# Side-chain changes in a minibinder against GldH

The target is GldH, a gliding motility lipoprotein from Bacteroidales. The site combines a few strand residues with neighbouring loops, and the binder is a 67-residue miniprotein.

Target sequence: MRRHTCNLIAIAATMLIMWACGGNDVTYCEFRQLSADGWAYGDTIGFPTTNMTDSIADGHLVVSLRHNNGYPYSNIWLELTRTGNDGTTVRDTVNCVLADLYGRWKGQGFGASYQFSDTLPNAVRLLRGDSITVRHIMRTDTITDIEHLGIMLVP

Starting binder: SGYDYDFIQVNMEEVRIDGKRYSRYEVYLYNEDDPDDEETYEFYIDLDDEDDEEENDRLERVLERVQ

Here is the predicted structure of the unmutated complex.
């Protein structure tokens, strides 16, 4: 009983985690847990690329975030900044629309939390050692109820 | 296109009015480089009757004004 029950639960949990990072030939995937105290306007969240398998990867960046029911907006604006080893900087502004017109969360639900993902339209080339940072640009000092933030690269 | 604004922020709150549930939206449309050019809208979406086309149409028209 426990072995079969644990296998089913573990398989389901593994499939959900693999969907986030393990599917579709993901070539870069990093997640960061945000503080329960909130995400301040000036806080940039860093995503290291030192653990990339290949030294160069081409694809589309995917922004992923996990939020709970307490999040008080239907959207979140993010600024993604990529800086190459040569100091060249590229900034992208992303509007993540998290809820529909009825306030229903668009993300995939896991208990009291929701996993949302958005694929950026432009292809990029990511080099091992590049810097990726994200900050929110909402008109508020501190965002609450965002639990995790992730950056992925998919071909 | 006809987009008037670069940014939108949507505050969302469930409220109860006369026993009915609504999602109250406060919608802010703005540009960073023009702080005096901002518009604010308020909508109430009936959560118990999602076929209120007039309020939904108003909200959709506001959402179309932003990139």
């Amino acid at each position: 009983m426990r072995r079969h029950t644990c296998n089913l639960i573990a398989i389901a949990a593994t499939m959900l985690i693999m969907w986030a990072c393990g599917g579709n030939d993901v070539t870069y995937c990093e997640f960061r847990q945000l503080s329960a105290d909130g995400w301040a306007y000036g806080d940039t969240i860093g995503f290291p690329t030192t653990n990339m398998t290949d030294s160069i990867a081409d694809g589309h960046l995917v922004v992923s975030l996990r939020h709970n029911n307490g999040y008080p907006y239907s959207n979140i604006w993010l600024e993604l900044t990529r800086t190459g080893n040569d100091g060249t900087t590229v900034r992208d502004t992303v509007n993540c629309v998290l809820a529909d017109l009825y306030g229903r969360w668009k993300g995939q639900g896991f208990g009291a939390s929701y996993q949302f993902s958005d694929t950026l339209p432009n292809a990029v080339r990511l080099l091992r050692g590049d810097s990726i940072t994200v900050r929110h640009i909402m008109r508020t000092d501190t965002i609450t109820d965002i639990e995790h933030l992730g950056i992925m690269l998919v071909p | 296109s006809g987009y008037d604004y670069d940014f939108i922020q949507v505050n969302m709150e469930e409220v109860r009015i006369d026993g009915k549930r609504y999602s109250r939206y406060e919608v802010y449309l703005y540009n960073e480089d023009d702080p005096d050019d901002e518009e604010t809208y308020e909508f109430y979406i009936d959560l118990d009757d999602e076929d209120d086309e007039e309020e939904n149409d108003r909200l959709e028209r506001v959402l179309e004004r932003v990139q």

Binder strand 1 runs along target P72 to W77, with target I137 to R139 on one flank. On the other, binder strands 2 and 3, a loop and the helix gather around target L101 and Y102. All structures and binding outcomes here are computational estimates, and none has been measured. Each mutant is made from the running best and compared with it.

## 1. F7G/Q9D

Binder F7 rests on target W77, while Q9 touches target Y73, M138 and R139 and hydrogen-bonds to the R139 backbone. The pair is predicted to be strongly deleterious. No reliable pose emerges; lost aromatic packing is a plausible cause, but the two changes cannot be separated.

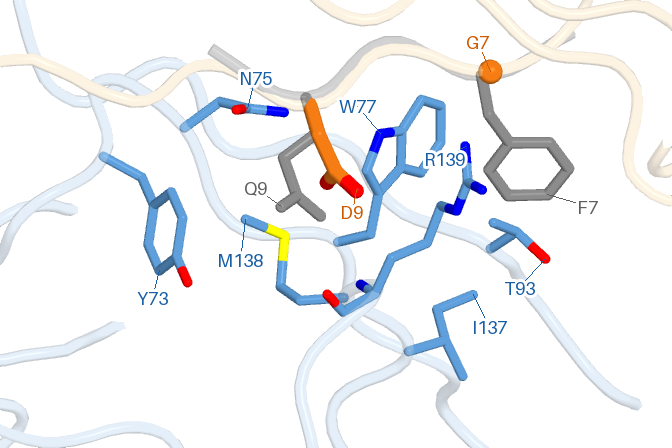
F7G/Q9D laid onto the earlier pose, with old side chains gray, new ones orange and target residues, including Y73, W77 and R139, blue. Throughout, dashed lines are the polar contacts of just the one model drawn; only those that persist from model to model count as bonds in the text.

## 2. N11R

Binder N11 lies against target Y73. Arginine ranks better and is carried forward. It keeps the packing and adds a hydrogen bond to Y73, probably because the longer side chain can lie along the ring and still place a donor.

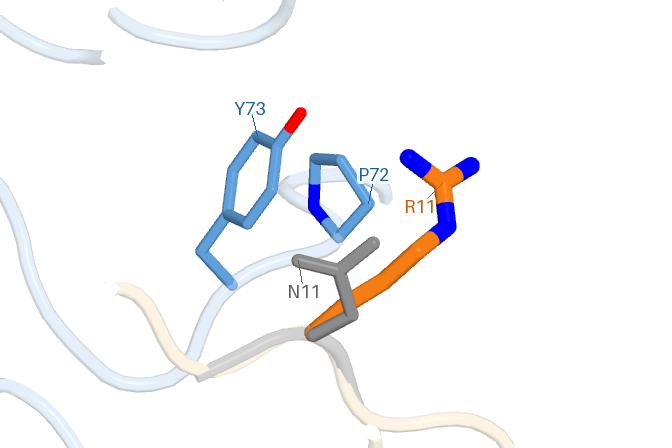
N11R beside target P72 and Y73.

## 3. L47W

L47, in a binder loop, leans on target Y102. This mutant ranks worse, so leucine stays. Despite its size, tryptophan only grazes Y102, suggesting that the rigid ring cannot settle where leucine does.

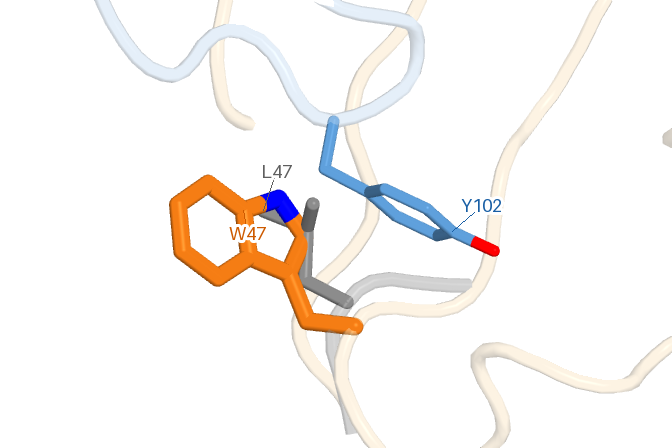
L47W with target Y102.

## 4. L59K

From the binder helix, L59 contacts target L101. The change is predicted to be neutral and is not kept. Lysine makes little contact with L101, but binder I45 now packs there, which may compensate.

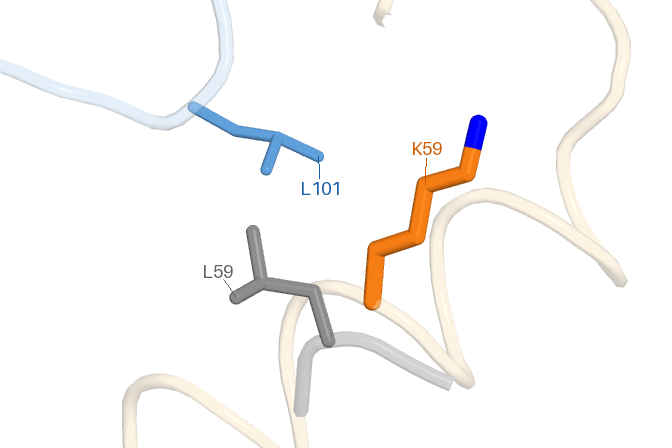
L59K with target L101.

## 5. I45T

Binder I45, on strand 3, sits against target Y102. Threonine ranks about the same, leaving the running best unchanged. It retains that contact and hydrogen-bonds to the target L101 backbone, while binder Y25 gains a bond to the Y102 backbone. These bonds may merely repay the cost of displacing water.

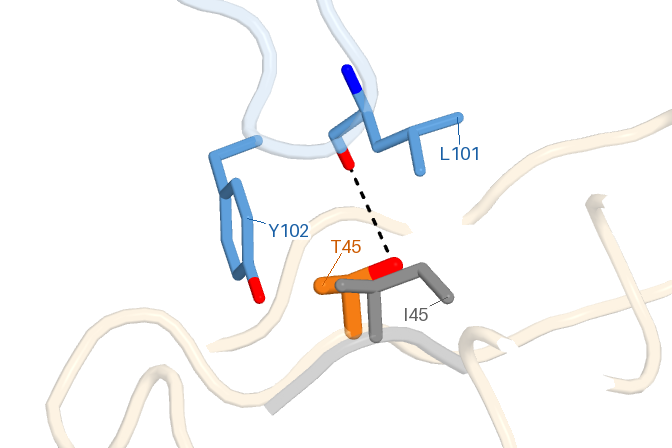
I45T near target L101 and Y102.

## 6. Q9I/E38Y

Both binder residues engage target R139: Q9 bonds to its backbone, besides touching Y73 and M138, and E38 forms a salt bridge. The mutant ranks far worse and is dropped. It has no dependable pose to inspect, though neither replacement could reproduce the original polar interaction, and losing both may be too much.

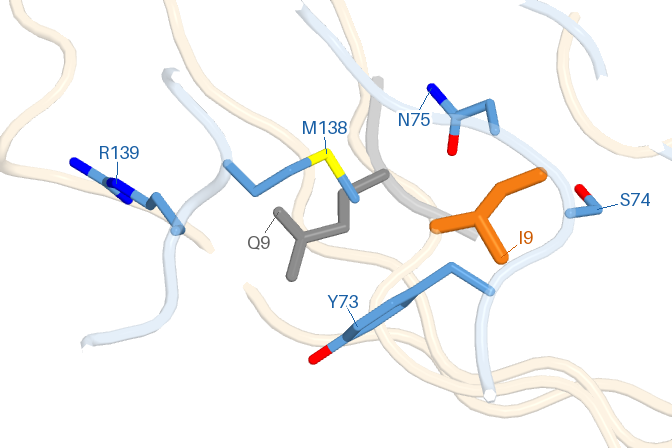
Q9I laid onto the earlier pose, near target Y73, M138 and R139.

## 7. Q9T/I45M

Binder Q9 spans target Y73, M138 and R139, and binder I45 meets target Y102. Together the changes are predicted to be neutral, and neither is retained. Threonine touches only Y73, methionine maintains the Y102 contact, and binder Y25 gains a bond to the Y102 backbone. Glutamine's wider reach thus seems dispensable here, unless I45M masks a loss.

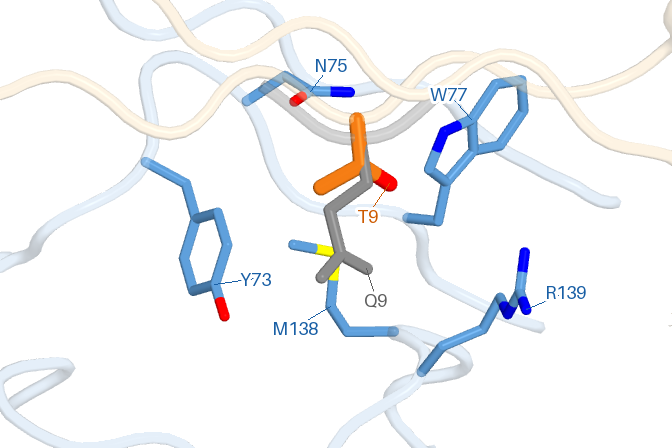
Q9T with target Y73, M138 and R139.

## 8. F7D

In the running best, binder F7 contacts target W77 and I137. Aspartate is predicted to be strongly deleterious and is discarded. The binder can no longer be placed with confidence, probably because a small charged group is a poor partner for two hydrophobic side chains.

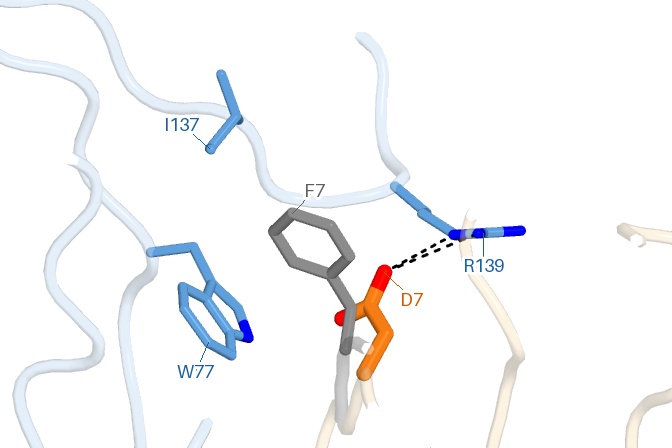
F7D near target W77, I137 and R139.

## 9. F7Q

The same binder ring, against target W77 and I137, now becomes glutamine. This ranks far worse, and F7 remains. Glutamine reaches W77 but loses I137. Since an uncharged replacement also suffers, the position appears to need phenylalanine's broad nonpolar surface.

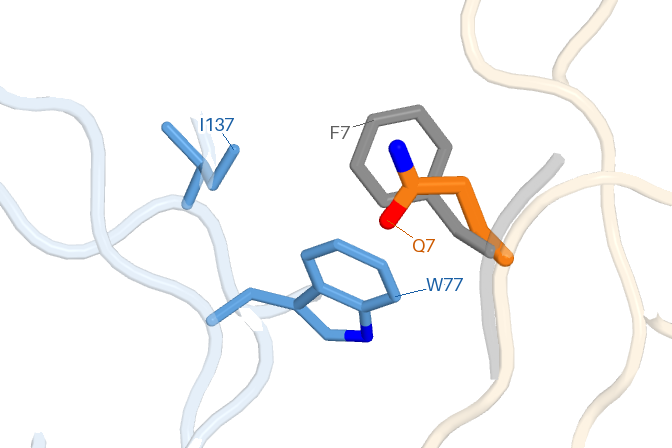
F7Q with target W77 and I137.

## 10. I8Y

Binder I8 uses its backbone to hydrogen-bond with target N75 and W77. Tyrosine is predicted to be beneficial and joins the running best. The backbone bonds persist, and the new residue also packs against N75 and bonds to target N95, so the gain plausibly comes from putting an idle side chain to work.

Elsewhere, binder Y30, N31 and E32 gain contacts with target M138, R139 and Y41 respectively, while binder M12 loses target G103.

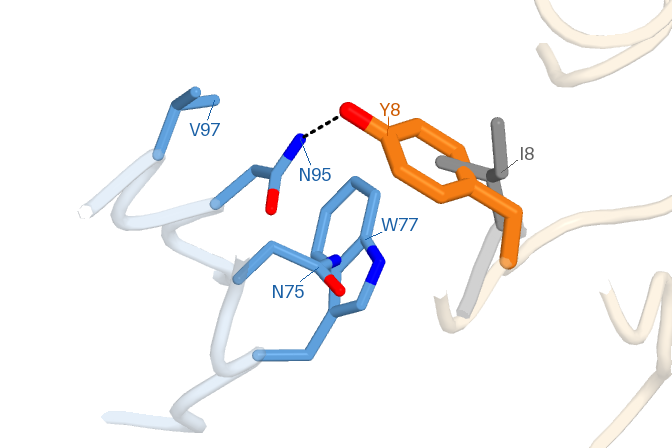
I8Y among target N75, W77, N95 and V97.

## 11. E32I/N56R

Binder loop residue E32 bonds to target Y41, touches Y41 and I137, and forms a salt bridge with R135. On the binder helix, N56 contacts target L101 and bonds to Y102. The double mutant ranks better, and both changes are carried forward.

I32 keeps only the I137 contact, while R56 preserves asparagine's interactions and adds packing on Y102. Binder D34 and E60 gain contacts with target R139 and L101 respectively, and binder Y25 trades a bond to the target D100 backbone for one to Y102. Better packing may outweigh the lost polar contacts, but neither change can be credited alone.

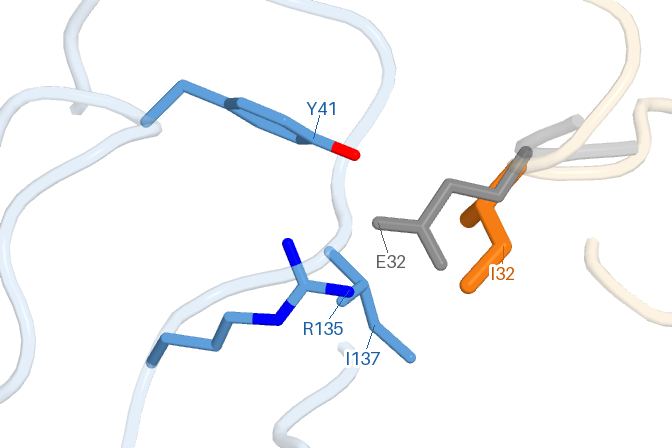
E32I with target Y41, R135 and I137.

## 12. I32Y

Binder I32 rests against target I137. Tyrosine is predicted to be deleterious, so isoleucine stays. The I137 contact survives, but the backbones of binder D34 and P35 both lose their bonds to target R139, perhaps because the larger ring displaces the loop.

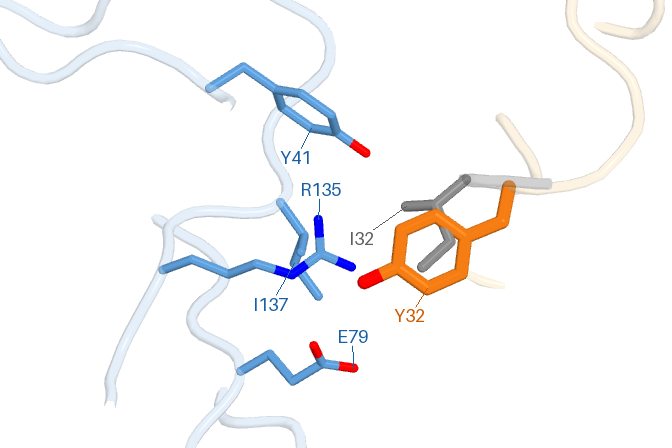
I32Y near target Y41, E79, R135 and I137.

## 13. E38G/I45L

Binder E38 pairs with the charge of target R139, and binder I45 touches target Y102. The ranking hardly moves, and the pair is not adopted. Glycine gives up the salt bridge, while leucine reaches both L101 and Y102. Binder Y28 picks up R139, but binder P35 loses R139 and R56 loses Y102. Gains and losses may cancel, and the salt bridge looks nonessential in this setting.

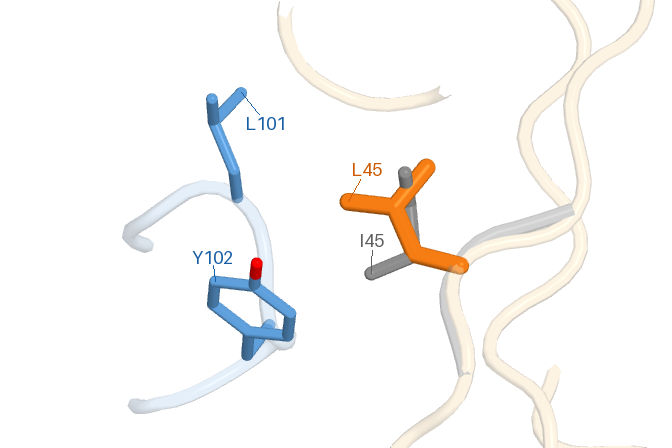
I45L beside target L101 and Y102.

## 14. D37E

Binder loop residue D37 only brushes target R139. Lengthening it is predicted to be neutral, and aspartate stays. Glutamate is just as peripheral, which probably explains the indifference; binder D34 loses its bond to R139 at no evident cost.

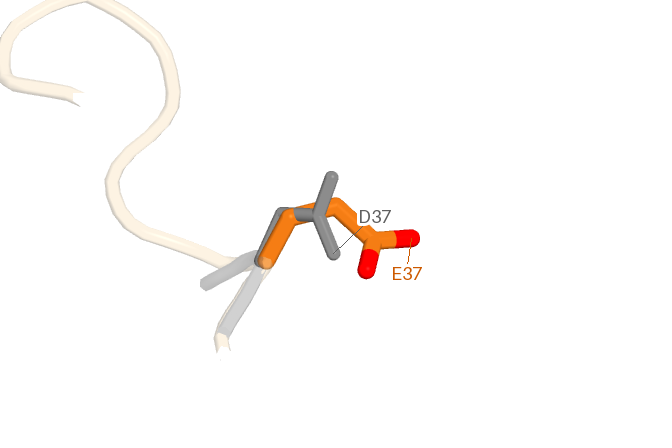
D37E, with no target residue close enough to be drawn.

## 15. Q9E/M12H

Binder Q9 contacts target Y73, M138 and R139. Binder M12 pairs backbones with target P72 and nestles among Y73, S74, A99 and W105. This combination ranks far worse and is set aside.

Glutamate keeps glutamine's contacts. Histidine holds P72 and W105 and bonds to S74, but loses Y73 and A99, and binder Y30 and N31 shed contacts along target I137 to R139. A polar ring may fill the pocket less well than flexible methionine, although the new charge at position 9 could also be responsible.

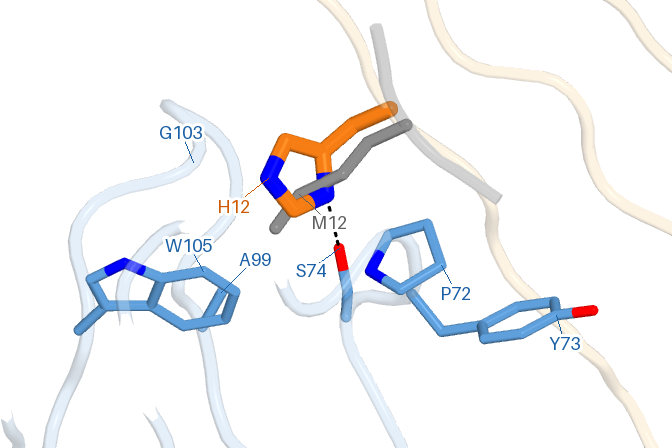
M12H among target P72, Y73, S74, A99 and W105.

## 16. V10F

Binder V10 sits against target S74, and its backbone bonds to S74 and N75. Phenylalanine is predicted to be strongly deleterious and is not kept. The backbone bonds hold, but the ring packs on target L101 instead of S74. Binder Y25 loses bonds to the target Y102 and G103 backbones while regaining D100, and binder Q9 leaves target Y73. The extra bulk probably disturbs how the binder seats against the L101 loop.

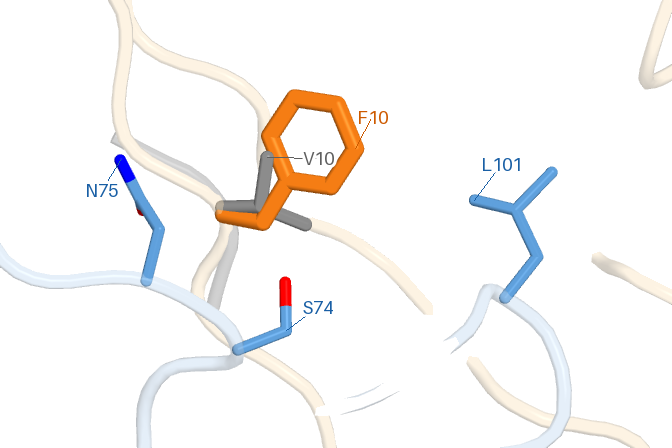
V10F with target S74, N75 and L101.

## The overall best and what the target favors

The best design is mutant 11, carrying I8Y/N11R/E32I/N56R. It ranks far better than the start, and its interface is predicted with confidence.

Final binder: SGYDYDFYQVRMEEVRIDGKRYSRYEVYLYNIDDPDDEETYEFYIDLDDEDDEEERDRLERVLERVQ

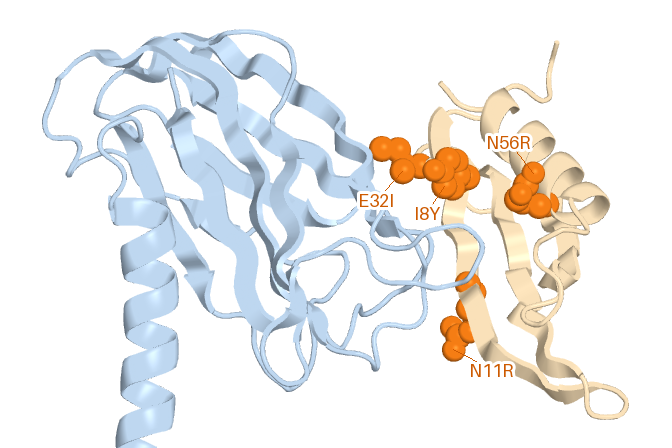
The final complex, with the target pale blue, the binder pale orange and side chains that differ from the start as orange spheres.

The predictions favor an interface carried by binder strand 1, with its backbone bonded to the target. They prefer phenylalanine at 7 against target W77 and I137, tyrosine at 8 reaching target N95, compact valine at 10, and arginine at 11 on target Y73. Glutamine at 9 and methionine at 12 are sensible to retain, though both were changed only in pairs.

Around target L101 and Y102, binder Y25 supplies hydrogen bonds to the backbone, and arginine at 56 is favored together with isoleucine at 32 on the opposite flank. Binder positions 37, 45 and 59 tolerate the changes tried without improving. The predictions argue against polar residues at 7, against replacing Q9 and E38 together with hydrophobic side chains, and against large aromatics at 10, 32 or 47.